The target was outer membrane protein assembly factor BamE from Candidatus Nitrohelix vancouverensis.

Target sequence: MCLALVLCLGLAACGTTGQKFDENLFGSIENGKTTQKEILDMFGPPYQKGLENGDFIWVYEYNKYNLLSGNVSKDLHISFDRDGIVKSHQFMSN

Starting antibody Fv, with heavy (HC) and light (LC) chains each numbered sequentially: VH: QVQLVQSGAEVKKPGASVKVSCKASGYSIDDFIAHWVRQAPGQGLEWMGEIYPEYGITNYNEKFNTRVTMTRDTSTSTVYMELSSLRSEDTAVYYCVLNLLGSSPPWIYYWGQGTTVTVSS VL: DIQLTQSPSFLSASVGDRVTITCSASTSVLSVEWYQQKPGKAPKLLIYTTSNLQSGVPSRFSGSGSGTEFTLTISSLQPEDFATYYCHQDIVGQFTFGQGTKLEIK

In silico complex, binder last:
Amino acid sequence: MCLALVLCLGLAACGTTGQKFDENLFGSIENGKTTQKEILDMFGPPYQKGLENGDFIWVYEYNKYNLLSGNVSKDLHISFDRDGIVKSHQFMSN
Amino acid sequence: QVQLVQSGAEVKKPGASVKVSCKASGYSIDDFIAHWVRQAPGQGLEWMGEIYPEYGITNYNEKFNTRVTMTRDTSTSTVYMELSSLRSEDTAVYYCVLNLLGSSPPWIYYWGQGTTVTVSS
Amino acid sequence: DIQLTQSPSFLSASVGDRVTITCSASTSVLSVEWYQQKPGKAPKLLIYTTSNLQSGVPSRFSGSGSGTEFTLTISSLQPEDFATYYCHQDIVGQFTFGQGTKLEIK
Repeated sequence: MCLALVLCLGLAACGTTGQKFDENLFGSIENGKTTQKEILDMFGPPYQKGLENGDFIWVYEYNKYNLLSGNVSKDLHISFDRDGIVKSHQFMSN
Repeated sequence: QVQLVQSGAEVKKPGASVKVSCKASGYSIDDFIAHWVRQAPGQGLEWMGEIYPEYGITNYNEKFNTRVTMTRDTSTSTVYMELSSLRSEDTAVYYCVLNLLGSSPPWIYYWGQGTTVTVSS
Repeated sequence: DIQLTQSPSFLSASVGDRVTITCSASTSVLSVEWYQQKPGKAPKLLIYTTSNLQSGVPSRFSGSGSGTEFTLTISSLQPEDFATYYCHQDIVGQFTFGQGTKLEIK
């Protein structure tokens, strides 16, 4: 590790987990209408697929770590009914 | 009833390339997220990469990133995996694994029958 | 990158035994799949999204777990259950399998 850090605090620990997604599109999601294919077209690949409270979900997650400017965290949870139609969605950010 | 049919077995020399196909009968390949998984003799399952229906987005396992290319052809409902600069350790059965979008239930993975690729001097 | 570690890697049991296989994830995941693979065959999906039994799979198979710990249970082992079992998770860019658990029937 080069320690220009002792001489400066300019060595920012930066990291990213998950994938960027366009949160401006979340307003286009219509519960009871929007399909899995449409969600994929809007946001790309989900970070995770699974179950949450008995519902089939896709999770979109983006986290960026920066010691100088602070952290960014964005999460979009989309639940689907058994036919792959959006049942509910929630967006959370810091 | 998703039925996936992969191309036939291949015998290759080191340094050659192989292109394996996987056809989804009765569905558009745009209805699937597609993965390729291989299994060397006596070994576990190893993910090689994935291709999404939108805009040709791919994610490759870093181990293969310089040697693998995944493509799709909507007109024939087929996904492809091409592996270049083959080595003897690439001898394996190669599987396509497809996740059908909009299925009921929505998280089912369908496996092709497998394609044996043998790399020998 | 996420790793799935199965325990045990090898198991020998008798017909009628209750068998439990565990899958530990290096970080929290929402769910796992369980596959059965017999020699010379493609893996067969048993359980999807942790606990949902795939159509045509005998009810003696069940799955449970959350976070970093997941289990596959066979309530009464049958001779046809001789196989290798894999857990699997699907995080984008990390379609990960456990190392496998080989189950032999005494």

All structures and binding outcomes here were predicted by computer rather than measured.

## Design 1: Both CDR3 loops

The predicted verdict on HC P106→Q / LC V92→I was improved binding. The starting antibody had no reliable pose, but this one settled with HC Q106 against target F56. LC I92 lay against target Q19 and Y47, making a backbone-to-backbone hydrogen bond with the latter. Either edit could have been responsible, and the design became the incumbent.

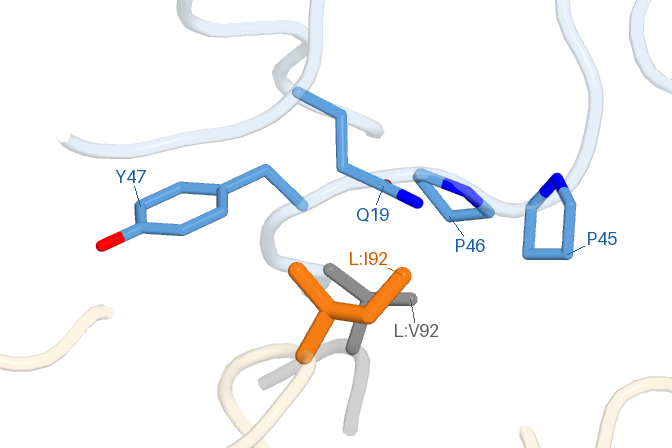
LC V92→I beside target Q19, P45, P46 and Y47, with the old side chain gray, the new one orange and the target blue. These views use one predicted model apiece and draw its polar contacts as dashes; some don't hold up in repeat predictions, and the text doesn't count them.

## Design 2: A proline in CDR-H3

With HC P105→E in place, predicted binding rose. The proline had touched target F56 and R82, whereas the glutamate had no steady partner. Nearby, HC Q106 gained hydrogen bonds to target W58 and the K49 backbone, and HC L101 reached target P45, although LC S31 lost its bond to that same backbone. Removing the proline may have let the loop settle better. The edit was kept.

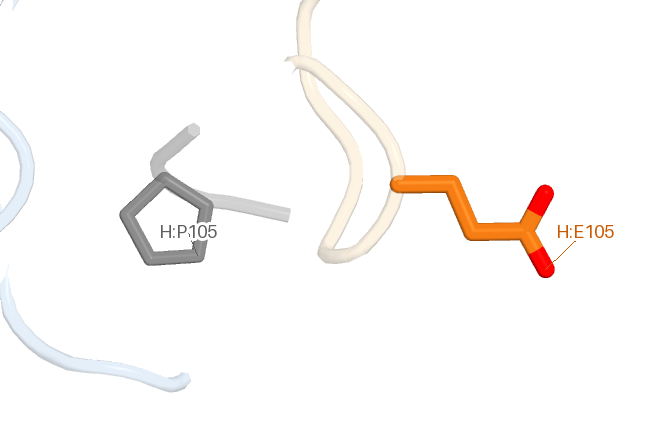
HC P105→E, with the old binder laid onto the new pose and no target residue close enough to draw.

## Design 3: Reshaping CDR-H3 and CDR-L3

Once HC G102→E / HC S103→G / HC W107→F / LC I92→P were made, binding was expected to be comparable to the incumbent's. HC E102 leaned on target Q36 and W58, the HC G103 backbone bonded to target Q36, and HC F107 added contact with target L51 and F56. However, proline has no backbone NH, and LC P92 lost the bond to target Y47. Gains and losses may have cancelled, and the incumbent stayed.

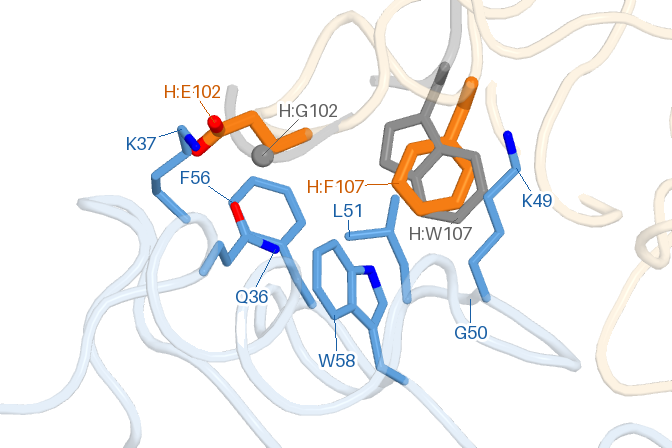
HC W107→F and HC G102→E among target Q36, K49, L51, F56 and W58.

## Design 4: Lysine at LC 91

The LC I91→K variant was predicted to bind less strongly than the incumbent. Both side chains rested against target Y47 and Q48, and neighboring LC I92 even gained contact with target P46. The contacts did not explain the decline, and the edit was dropped.

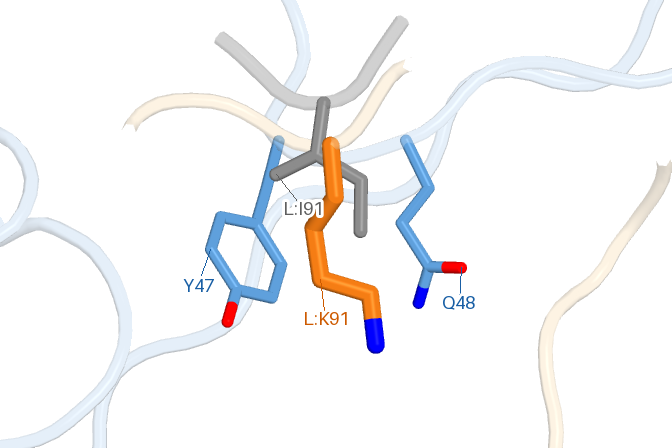
LC I91→K next to target Y47 and Q48.

## Design 5: A smaller ring at HC 107

For HC W107→F alone, the computed verdict was improved binding. Tryptophan had covered target K49 and G50, while phenylalanine also reached L51 and F56. The smaller ring apparently fitted this hydrophobic patch well enough to outweigh losing the HC Q106 backbone bond to target K49 and some LC packing against target G50. The edit joined the incumbent.

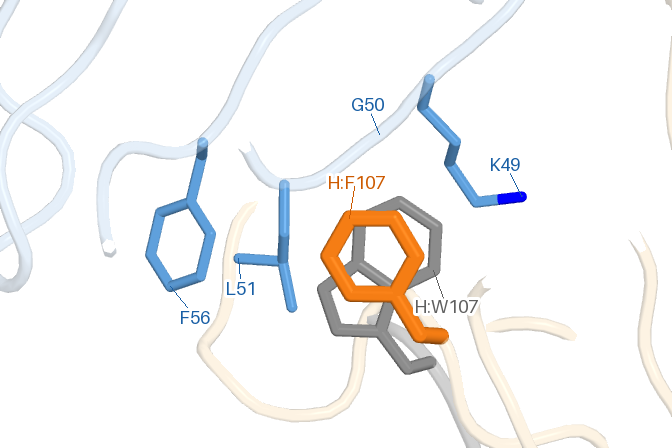
HC W107→F against target K49, G50, L51 and F56.

## Design 6: Serine at HC 109

With HC Y109→S, modelled binding fell sharply. Tyrosine had hydrogen-bonded to target K49, but serine, presumably too short to deliver its hydroxyl there, made no lasting contact. HC N99 also lost its bond to that lysine, suggesting a wider disturbance. The tyrosine stayed.

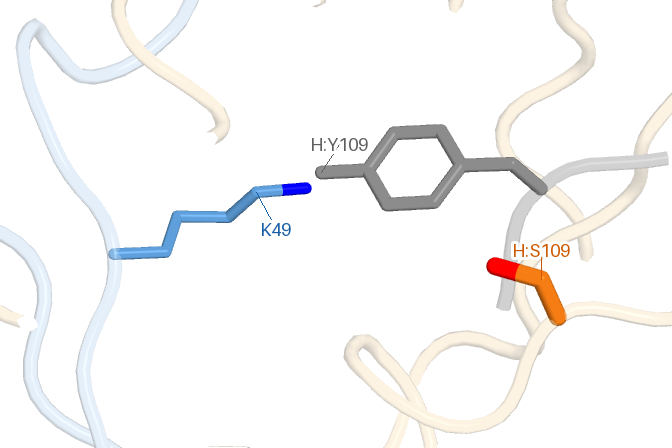
HC Y109→S near target K49.

## Design 7: Swaps on both chains

After HC G102→F / HC Q106→L / LC I91→V / LC I92→S, binding was expected to be far poorer, and no dependable pose emerged. Leucine could not reproduce the HC Q106 side-chain bond to target W58, and the LC edits trimmed side chains that had covered target Y47 and its neighbors. The blame could not be divided, and none was kept.

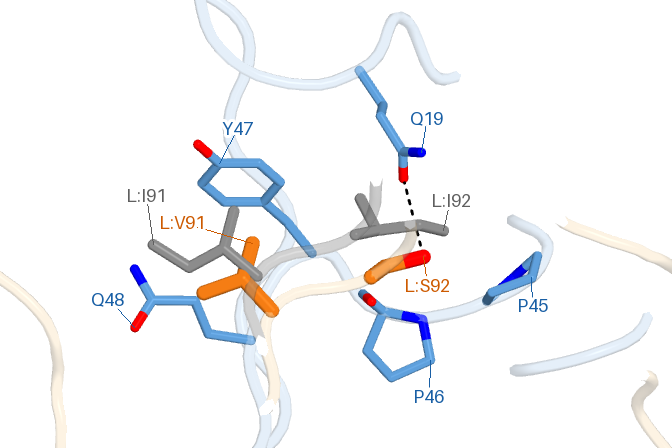
LC I92→S and LC I91→V with target Q19, P45, P46, Y47 and Q48.

## Design 8: Serine at LC 92

The variant carrying only LC I92→S was predicted to bind far less strongly than the incumbent. Isoleucine had nestled against target Q19, P45 and Y47. Serine kept the Y47 contact and backbone bond, and added hydrogen bonds to target Q19 and P46, yet it left target P45, as did HC I33 and HC L101. Nonpolar bulk seemed to matter more here than extra hydrogen bonds, and isoleucine remained.

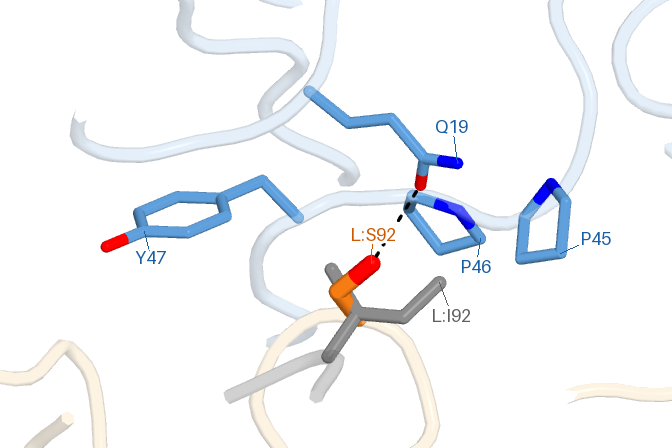
LC I92→S beside target Q19, P45, P46 and Y47.

## Design 9: CDR-H3 with CDR-L1

The modelled verdict on HC Q106→Y / HC Y109→Q / LC V29→S / LC S31→L was greatly reduced binding, with no trustworthy pose. The original HC residues had hydrogen-bonded to target W58 and K49, while the LC pair had only grazed target Q48 and K49. Broken bonds or crowding were plausible causes. The incumbent was unchanged.

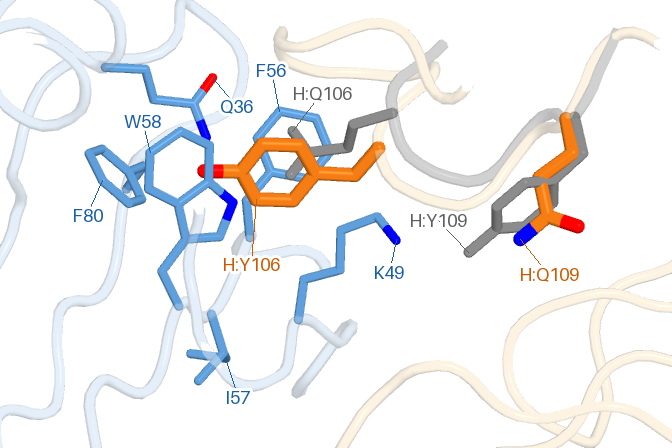
HC Q106→Y and HC Y109→Q, laid onto the earlier design's pose near target Q36, K49, F56 and W58.

## Design 10: An acid and a hydroxyl

With HC G102→D / HC F107→Y in place, predicted binding fell. Aspartate touched target L40, where glycine had skimmed Q36 and W58. Tyrosine gained a hydrogen bond to the target G50 backbone but gave up contact with L51. That patch may prefer a nonpolar side chain, though the aspartate could also have been costly. Both edits were discarded.

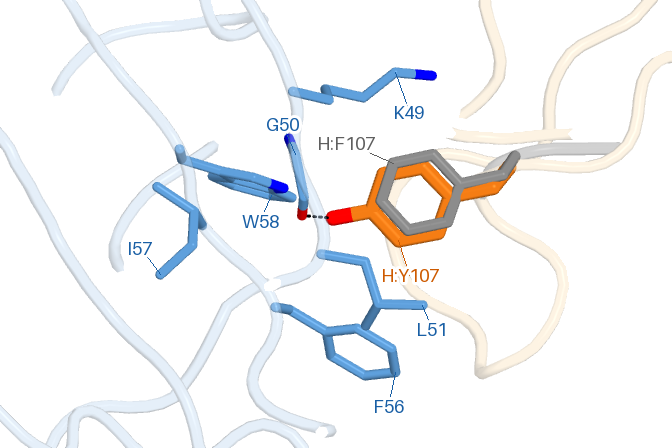
HC F107→Y among target K49, G50, L51, F56 and W58.

## Design 11: A longer amide at HC 99

Once HC N99→Q was made, binding was expected to be much poorer. Asparagine had hydrogen-bonded to target K49, but with glutamine the antibody could no longer be placed reliably. Since both carry an amide, the extra methylene probably spoiled the local geometry. Asparagine was retained.

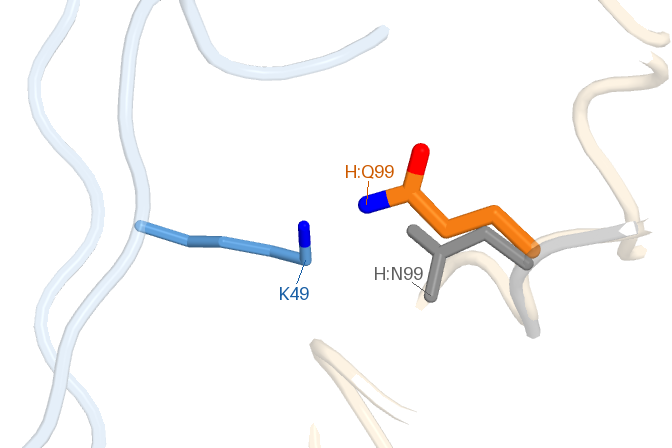
HC N99→Q, laid onto the earlier design's pose beside target K49.

## Design 12: Recombining in the CDR3 loops

The HC G102→E / HC S103→G / LC I91→K / LC Q94→S variant was predicted to bind more strongly than the incumbent. In place of glancing contacts, HC E102 lay against target Q36, L40 and W58, and the HC G103 backbone bonded to target Q36. HC Y55 also reached target G44 and P45, although HC N99 lost its bond to target K49.

LC K91, unfavorable alone, kept isoleucine's partners, and LC 94 had no steady contact before or after. That pointed toward the HC pair without proving it. All four edits were carried forward.

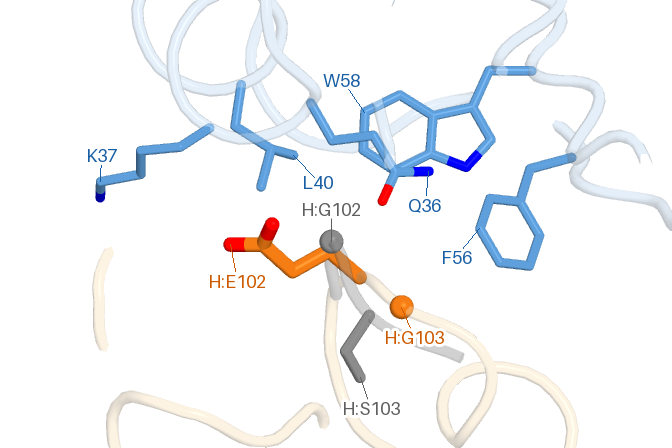
HC G102→E and HC S103→G with target Q36, K37, L40, F56 and W58.

## Design 13: CDR-H2 with HC 107

The predicted verdict on HC Y52→W / HC Y55→T / HC N59→Y / HC F107→L was roughly unchanged binding. HC W52 covered target G44 and P45 as HC T55 let go of them, and HC Y59 only brushed target Q19. HC L107 kept all of phenylalanine's partners, suggesting that hydrophobic fit mattered more there than aromaticity. The incumbent stood.

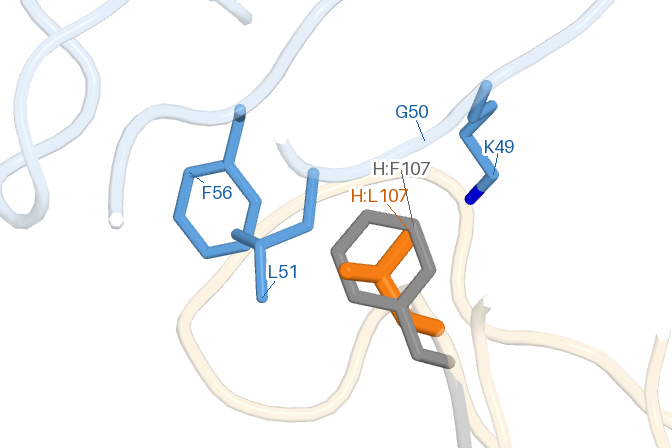
HC F107→L against target K49, G50, L51 and F56.

## Design 14: Around the rim

With HC I57→K / HC Y109→H / LC S31→Y / LC Y48→V, computed binding dropped steeply. All four original residues had touched the target only lightly, and of their replacements only LC Y31 held contact, pressing on target K49 and G50. The salt bridge from LC D90 to target K49 disappeared, perhaps because the new ring crowded the lysine. None was adopted.

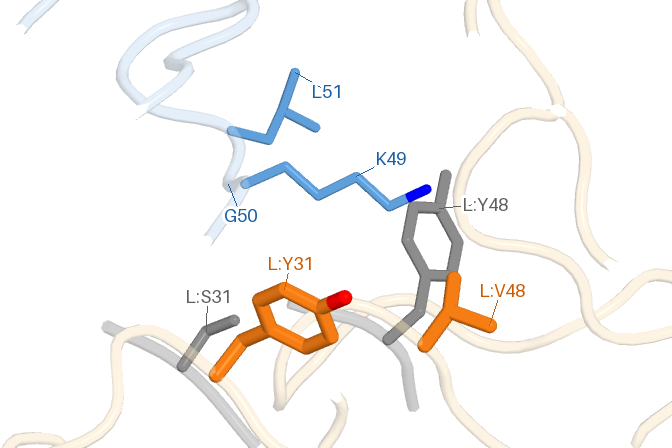
LC S31→Y and LC Y48→V near target K49, G50 and L51.

## Design 15: Exchanging contact residues

After HC E102→F / HC Q106→A / LC K91→V / LC I92→S, binding was expected to be poorer. HC F102 and LC V91 preserved their predecessors' packing, but HC A106 lost the hydrogen bonds to target K49 and W58. LC S92 traded packing on target P45 and P46 for a bond to Q19, echoing its costly solo appearance. The design was set aside.

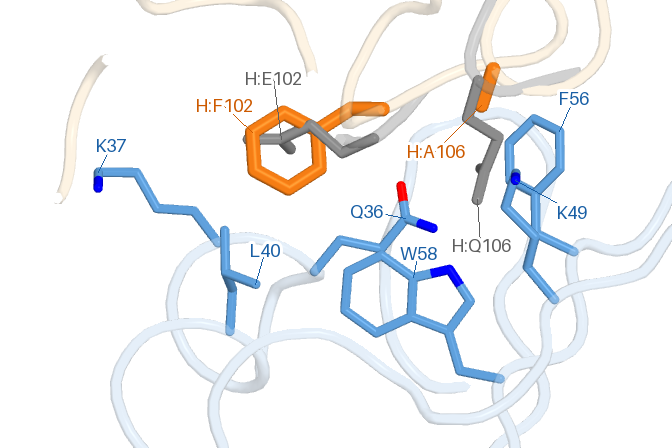
HC E102→F and HC Q106→A among target Q36, K37, L40, K49, F56 and W58.

## Design 16: Adding hydrophobic bulk

The HC G103→V / LC L30→F variant was predicted to bind much less strongly than the incumbent. Valine kept the backbone bond to target Q36 and added packing that included F56, W58 and F80, but HC E102 lost its hold on target Q36 and W58. LC F30 shifted toward target G50, abandoning leucine's packing and backbone bond at Q48. The added bulk seemingly displaced useful contacts, and neither edit was kept.

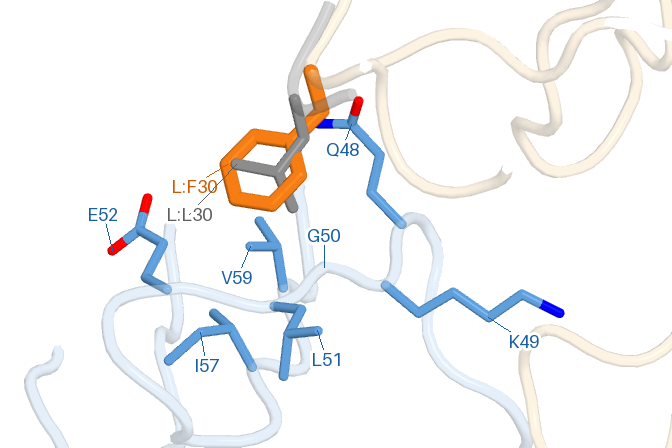
LC L30→F beside target Q48, K49, G50 and L51.

## Design 17: Prolines and small polar residues

The computed verdict on HC I33→S / HC L100→P / HC S104→P / HC I108→T was improved binding. HC P100 made a backbone hydrogen bond to target K49, which leucine had only grazed. HC N99 regained its bond to that lysine, while LC D90 lost its salt bridge. HC P104 eased away from target F56 as HC Q106 gained contact there and bonded to target Q36.

HC 33 and HC 108 had no steady target contact either way. The prolines may have braced the loop favorably, though no edit was tested alone. All were kept.

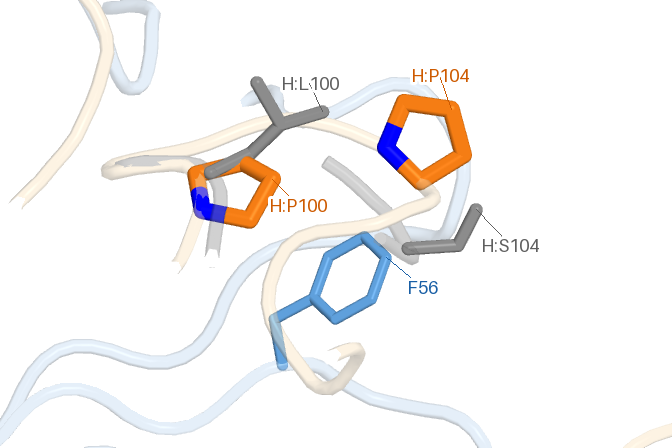
HC S104→P and HC L100→P with target F56.

## What the predictions favored

Design 17 was the best overall, with a confidently modelled interface and far better predicted binding than the start.

Final sequence: VH: QVQLVQSGAEVKKPGASVKVSCKASGYSIDDFSAHWVRQAPGQGLEWMGEIYPEYGITNYNEKFNTRVTMTRDTSTSTVYMELSSLRSEDTAVYYCVLNPLEGPEQFTYYWGQGTTVTVSS VL: DIQLTQSPSFLSASVGDRVTITCSASTSVLSVEWYQQKPGKAPKLLIYTTSNLQSGVPSRFSGSGSGTEFTLTISSLQPEDFATYYCHQDKIGSFTFGQGTKLEIK

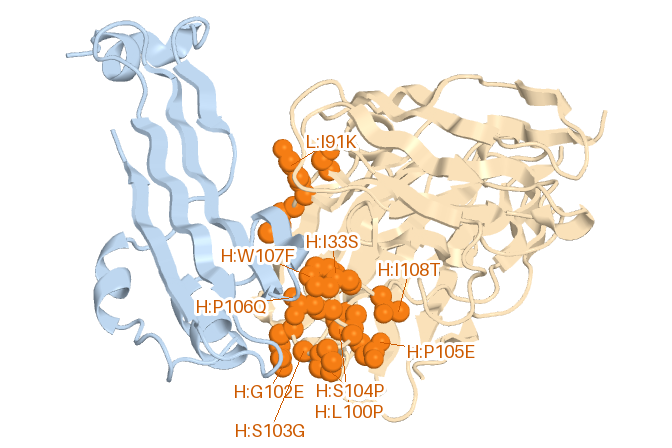
The whole final complex, with the target pale blue, the binder pale orange and side chains that differ from the start as orange spheres.

The predictions favored well-fitted hydrophobic side chains. At HC 107, phenylalanine beat tryptophan over target K49, G50, L51 and F56, and leucine appeared tolerable. At LC 92, isoleucine combined packing on target P45, P46 and Y47 with a backbone bond to Y47. Around these, LC L30 and LC K91 held target Q48, while HC Y52 and HC Y55 covered target P45.

The favored polar contacts came mainly from CDR-H3. Target K49 received a short amide at HC 99 and backbone bonds from HC P100 and HC Q106, whose side chain reached target Q36 and W58. HC E102, beside a small HC G103, lay along the target helix and formed a salt bridge with target K37.

The single edits argued against serine at LC 92 or HC 109, glutamine at HC 99 and proline at HC 105. Combined edits cautioned, less conclusively, against extra bulk at LC 30, LC 31 or HC 103, and against giving up glutamine at HC 106.